Substitutions in a helical minibinder against a cupin

The target was a cupin, a member of a protein family built around a small β-barrel. The site examined was a patch of strands rich in aromatic residues, together with neighbouring loops that carry several charged side chains.

Target sequence: MAGESDERAFGDIANKLLFENERVRIWEMRLEAGTTGPVHKHDCDHVLIQISGDRMAVVPEPDSQSEYKDYMEADVFPGNYFFVEKGGIEAARNVGKEDFHEIVVELKE

Starting minibinder, 85 residues: VSGRLTQEQLEAALERYLEREEVLAERIASEPFSPAERAAFRNVASNVSFKGDAYLRDGPTERTSRSLQDILVLAEAVLDRVERQ

Predicted complex (target, then binder):
Amino acid sequence: MAGESDERAFGDIANKLLFENERVRIWEMRLEAGTTGPVHKHDCDHVLIQISGDRMAVVPEPDSQSEYKDYMEADVFPGNYFFVEKGGIEAARNVGKEDFHEIVVELKE
Amino acid sequence: VSGRLTQEQLEAALERYLEREEVLAERIASEPFSPAERAAFRNVASNVSFKGDAYLRDGPTERTSRSLQDILVLAEAVLDRVERQ
Repeated sequence: MAGESDERAFGDIANKLLFENERVRIWEMRLEAGTTGPVHKHDCDHVLIQISGDRMAVVPEPDSQSEYKDYMEADVFPGNYFFVEKGGIEAARNVGKEDFHEIVVELKE
Repeated sequence: VSGRLTQEQLEAALERYLEREEVLAERIASEPFSPAERAAFRNVASNVSFKGDAYLRDGPTERTSRSLQDILVLAEAVLDRVERQ
């Protein structure tokens, strides 16, 4: 079986793995203005730290198990952060006029 | 209080915070605040908006209630520090 009980092919949560040990996994996420990234599943609680951009959206899948269940948009503020519990199944969409750049820190425990 | 708030208490806390946020936003627009103070305010306001939207739109669940309460505790502390300037 390709996945546990989920047959969708998920992309990585971000573009580039920067660091990993038994406690954390740190990624770089970049998304070009006007584009939508791949659907991905968050298996870890995670911290998002925004580096640059304009405006982003979250496009949740119908079976997403996150704090939010509907499409959401928010402005990007460099240096801003979010703590998000695991279970989201979503795509990021850059609805702004600038390329999006952020750091994602996954918490393995 | 460090314990979990009831739904009524949490919604009252959110309303009180938002009133306070609005007043400080007007001050920040018209008074000299440092770049760091403006950024701190913007960051918590963004977080409260995000977690509050999840809470109000997607329903008050244990997860959304926990997330909203946690961010409100931080946001009140940040506003306290910014207002002293």

All structures and binding effects described here were predicted by computation, and none was measured. Each candidate was made from the best design so far, called the parent, and compared with it.

The first candidate carried D58N in the binder's second helix. The starting design had no reliable placement on the target, so Asp58 had no assignable contacts. By the model, the candidate was far more likely to bind, and it became the parent. Asn58 hydrogen-bonded to the backbone of target Glu67 and Asp70 and lay against Lys69. The amide probably helped by removing a negative charge beside an acidic loop and supplying a hydrogen-bond donor that aspartate lacks.

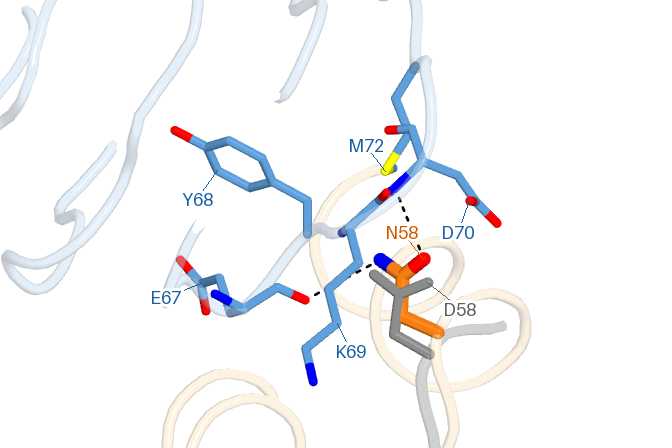
D58N, with the old side chain in gray, the new in orange, and target Glu67, Lys69, Asp70 and their neighbours in blue. Only one of the repeated predictions is pictured each time, with dashes for its possible hydrogen bonds; the text goes by what most predictions agree on, which may be fewer bonds.

Next came R63K and D70R in the third helix. Arg63 had hydrogen-bonded to the backbone of target Gln65 and Lys86, touched Ser66 and Glu67, and formed a salt bridge with Glu85, while Asp70 of the binder had no lasting contact. The pair was predicted to bind more tightly and was kept. Lys63 retained the backbone bonds, and Arg70 now bridged to Glu85. Reversing a negative charge near that glutamate plausibly helped, though neither substitution was tested alone.

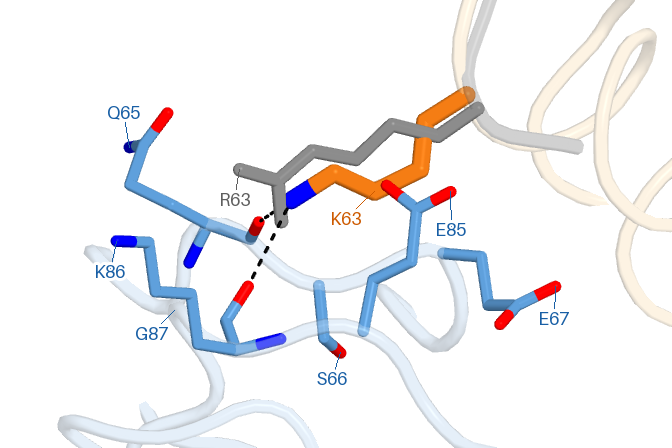
R63K beside target Gln65, Ser66, Glu67, Glu85 and Lys86.

T64K replaced a third-helix threonine resting on target Glu67. Predicted binding was much weaker, and the parent stood. Lys64 still touched Glu67 but formed no salt bridge. Elsewhere, binder Phe50 lost target Ala74 and Phe82, and binder Ser46 moved from Phe77 to Phe82, suggesting that the longer side chain shifted how the binder sat.

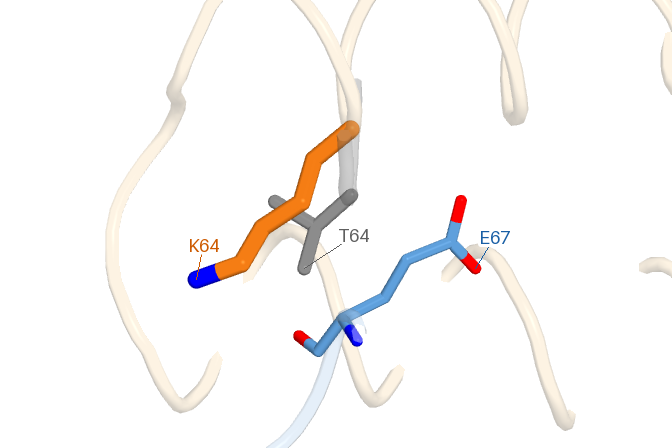
T64K next to target Glu67.

In the second helix, K51V changed a lysine that formed a salt bridge with target Glu67 and hydrogen bonds to Tyr68 and the backbone of Phe83. The model rated this candidate far less likely to bind, and it was set aside. No dependable complex emerged, presumably because a short, nonpolar valine can make none of those bonds.

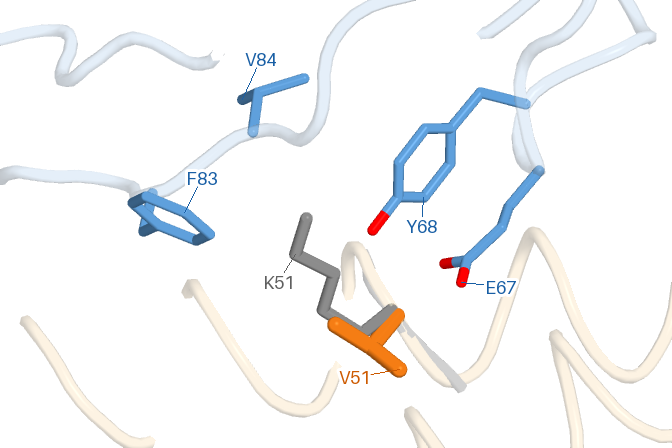
K51V among target Glu67, Tyr68, Phe83 and Val84.

E62P and K63Q were combined early in the third helix. Glu62 had no steady partner on the target, whereas Lys63 bonded to the backbone of target Gln65 and Lys86. Predicted binding was essentially unchanged, and the parent was retained. Pro62 made no regular contact, and Gln63 touched only target Ser66. The lysine's backbone bonds therefore seemed dispensable, unless the proline offset their loss.

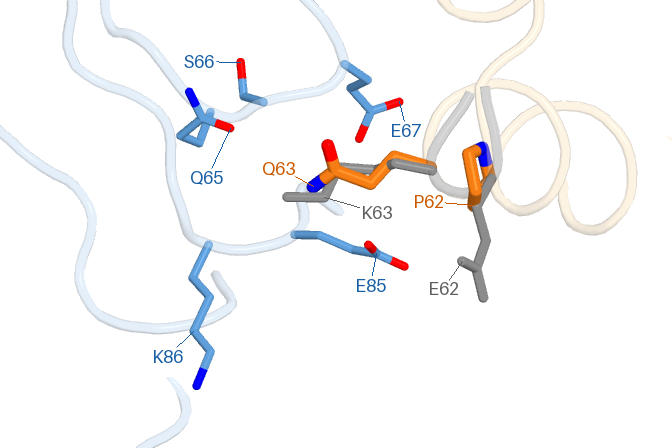
K63Q and E62P with target Gln65, Ser66, Glu67, Glu85 and Lys86.

N58H exchanged the asparagine that, in this comparison, bonded to the backbone of target Glu67 and Lys69. The candidate was about as likely to bind as its parent, by the model, and Asn58 stayed. His58 kept the bond to Lys69 and lay against target Lys69 and Asp70. This fitted the idea that the loop accepts a largely neutral hydrogen-bond donor more readily than an acid.

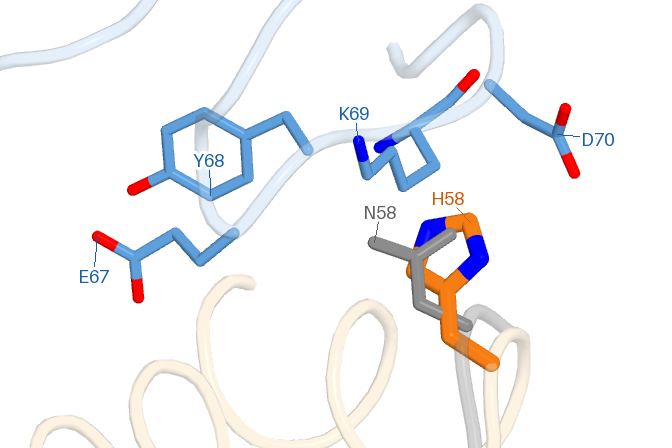
N58H at the target loop from Glu67 to Asp70.

F50V altered a second-helix phenylalanine that sat against target Tyr68, Met72, Ala74 and Phe82. This candidate was predicted to bind far more tightly and became the new parent. Val50 touched only Tyr68 and Phe82, but binder Arg42 gained a hydrogen bond to the backbone of target Pro78, and binder Asn47 gained one to Asn80. Binder Asp53 lost its contact with Met72, and Asn58 its bond to Lys69. The smaller side chain may have let the helix settle better against the strands while still meeting both aromatic rings.

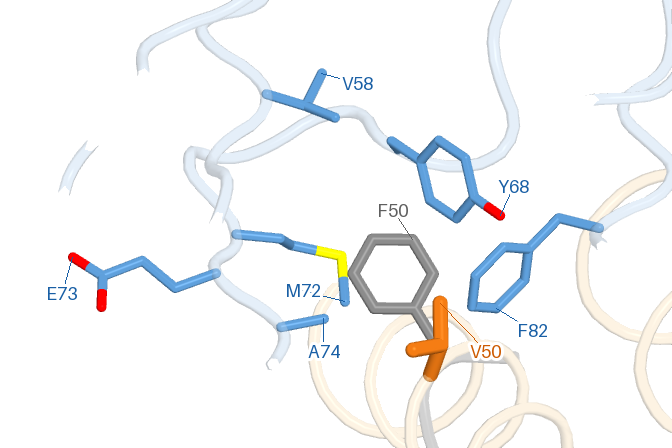
F50V facing target Tyr68, Met72, Ala74 and Phe82.

The following candidate paired K51R with L74P. Lys51 had linked target Glu67, Tyr68 and Phe83, and Leu74 in the third helix had leaned on target Tyr81. Modelled binding weakened, so neither substitution was kept. Arg51 held the salt bridge and the Phe83 backbone bond but lost Tyr68, and Pro74 left Tyr81. The bonds to target Pro78 and Asn80 gained with Val50 also disappeared. Either arginine's bulkier tip or proline's disturbance of the helix could have been responsible.

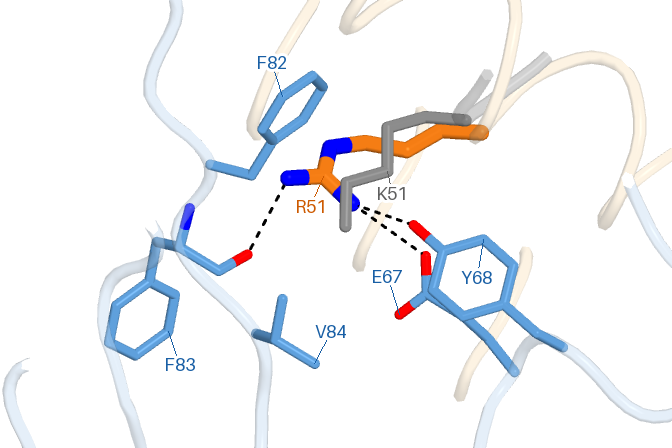
K51R with target Glu67, Tyr68, Phe82 and Phe83.

R66P replaced a third-helix arginine that formed a salt bridge with target Glu85. The model judged it less likely to bind, and Arg66 was retained. Pro66 had no consistent contact, and the same bonds to Pro78 and Asn80 were lost. The cost probably came from the missing charge pair, from proline's inability to donate a helical backbone hydrogen bond, or from both.

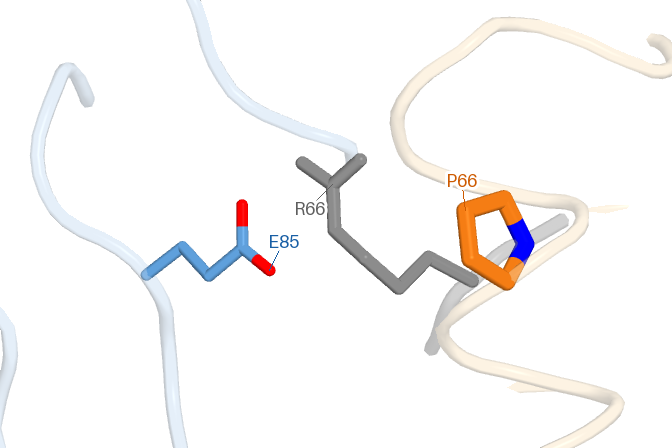
R66P near target Glu85.

R42D and R66E reversed two charges at once. Arg42 in the second helix had rested on target Phe77 and bonded to the Pro78 backbone, while Arg66 paired with Glu85. Binding became far less likely in the model, and the candidate was dropped. It could not be placed on the target with confidence. Glu66 would be expected to repel Glu85, and Asp42 lacks arginine's reach and donor groups, but the two effects could not be separated.

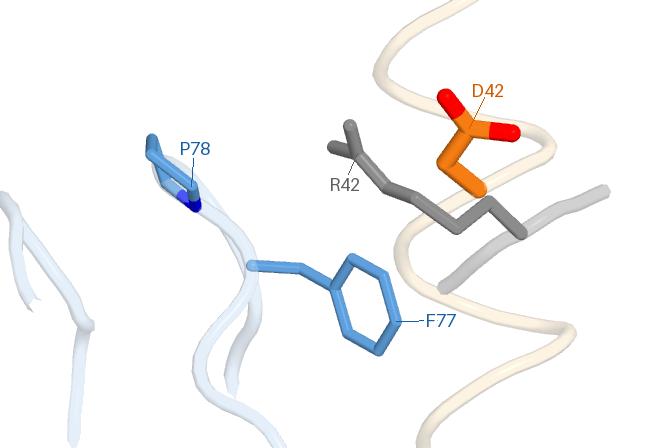
R42D beside target Phe77 and Pro78.

N47D fell in the middle of the second helix, where Asn47 hydrogen-bonded to target Asn80 and the Tyr81 backbone and touched Tyr81 and Phe82. The candidate was much less likely to bind, by the model, and was not kept. No convincing bound arrangement was found. Aspartate has nearly the same shape as asparagine, so the likely causes were the lost donor and the cost of burying a charge against the strand.

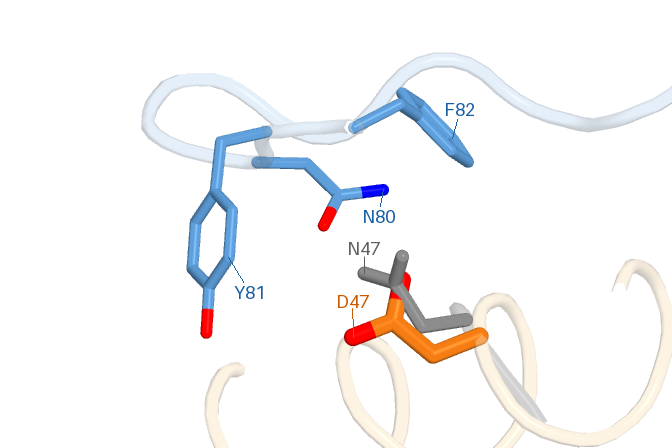
N47D against target Asn80, Tyr81 and Phe82.

One helical turn earlier, N43L replaced an asparagine in contact with target Asn80 and Tyr81. It was predicted to bind far more weakly, leaving the parent in place. Leu43 touched Gly79 and Asn80, and the hydrogen bonds from binder Arg42 to Pro78 and from binder Asn47 to Asn80 were gone. A larger, nonpolar side chain seemed to disturb this polar part of the interface.

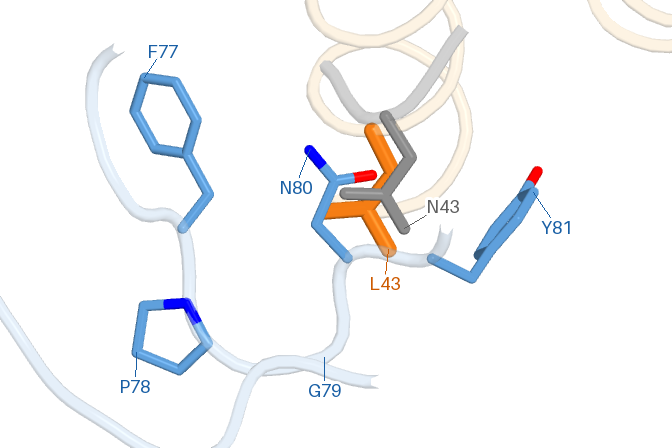
N43L along the target segment from Phe77 to Tyr81.

K51I put isoleucine in place of the lysine bonded to target Glu67, Tyr68 and Phe83. The predicted likelihood of binding fell steeply, and Lys51 stayed. As with valine, the model found no reliable complex. Extra hydrocarbon apparently could not stand in for a charged amino group on a long, flexible chain.

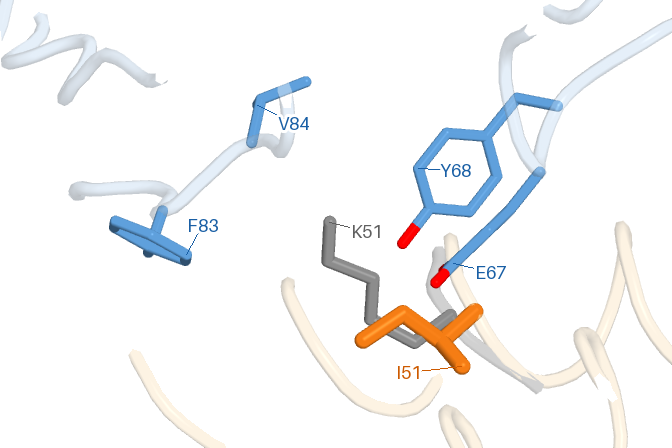
K51I among target Glu67, Tyr68, Phe83 and Val84.

N43Q and N58Q each lengthened an amide side chain by one carbon. Asn43 had touched target Asn80 and Tyr81, and Asn58 had bonded to the backbone of target Glu67 and Asp70. By the model the pair was far less likely to bind, and it was discarded. Its placement was too uncertain to assign contacts. The added length may have mispositioned either amide or both.

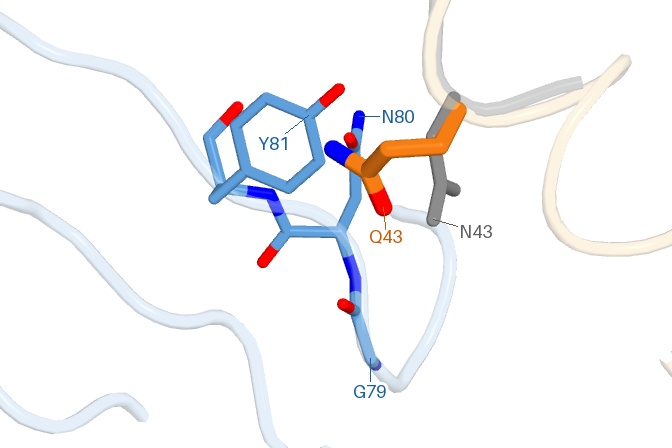
N43Q, with the candidate laid onto the parent's pose, near target Gly79, Asn80 and Tyr81.

N47M substituted methionine for the asparagine bonded to target Asn80 and the Tyr81 backbone. Weaker binding was predicted, and the parent remained. Met47 lay against Asn80, Tyr81 and Phe82 but made neither hydrogen bond, and binder Asn43 replaced Arg42 as the partner of the Pro78 backbone. Nonpolar contact seemed to compensate only partly for the missing amide.

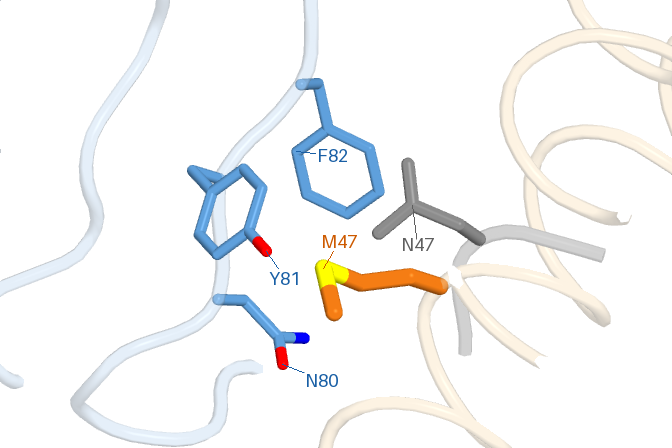
N47M with target Asn80, Tyr81 and Phe82.

N47V placed a short, branched side chain at the same position, where asparagine met target Asn80, Tyr81 and Phe82. This candidate was also predicted to bind more weakly and was not adopted. Val47 touched Tyr81 and Phe82 without hydrogen bonds, and binder Asn43 left Asn80 and Tyr81 for the Pro78 backbone. Both nonpolar replacements cost less than aspartate had, which suggested that a negative charge here carried a penalty beyond the lost bonds.

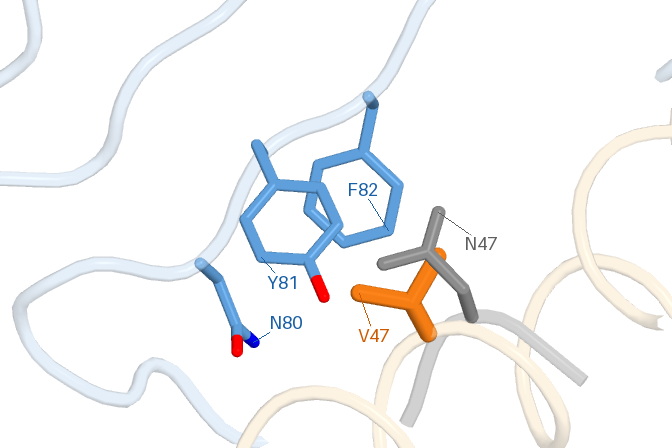
N47V facing target Asn80, Tyr81 and Phe82.

The best design overall was the F50V candidate, which also carried D58N, R63K and D70R. By the model it was far more likely to bind than the starting design, and its interface was predicted with confidence.

Final sequence: VSGRLTQEQLEAALERYLEREEVLAERIASEPFSPAERAAFRNVASNVSVKGDAYLRNGPTEKTSRSLQRILVLAEAVLDRVERQ

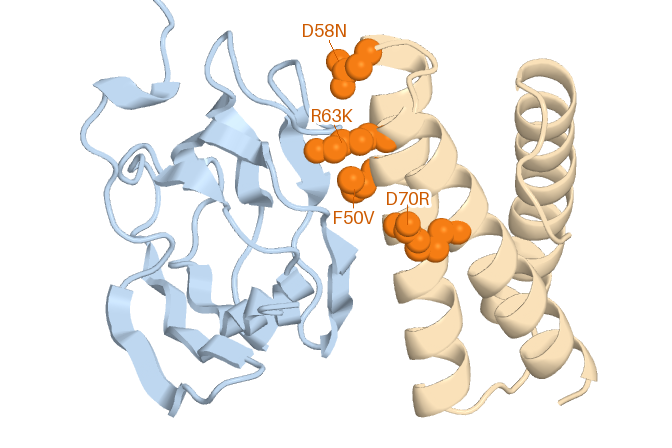
The final complex, with the target in pale blue, the binder in pale orange, and the side chains changed from the start as orange spheres.

The predictions favored a binder whose second helix laid well-fitted polar groups across the target's strands and loops. Lys51 joined target Glu67, Tyr68 and the Phe83 backbone. Asn43 and Asn47 suited the strand at Asn80 and Tyr81, with binder Arg42 reaching Phe77 and Pro78 nearby. Binder position 58 did best with a neutral donor, asparagine or histidine, and position 50 with a small hydrophobic valine against Tyr68 and Phe82. On the third helix, the favored design kept threonine at 64 and faced target Glu85 with Arg66 and Arg70, although Arg70 was never tested alone. Position 63 appeared more tolerant.

The predictions disfavored acids at binder positions 47 and 58, nonpolar replacements at 43, 47 and 51, phenylalanine at 50, lysine at 64 and proline at 66. Acids at 42 and 66, glutamines at 43 and 58, and Arg51 with Pro74 were disfavored as pairs. Overall, the modelled target preferred modest bulk against its aromatic patch, hydrogen-bond donors along its exposed backbone, and positive charges placed where they could pair with Glu67 and Glu85.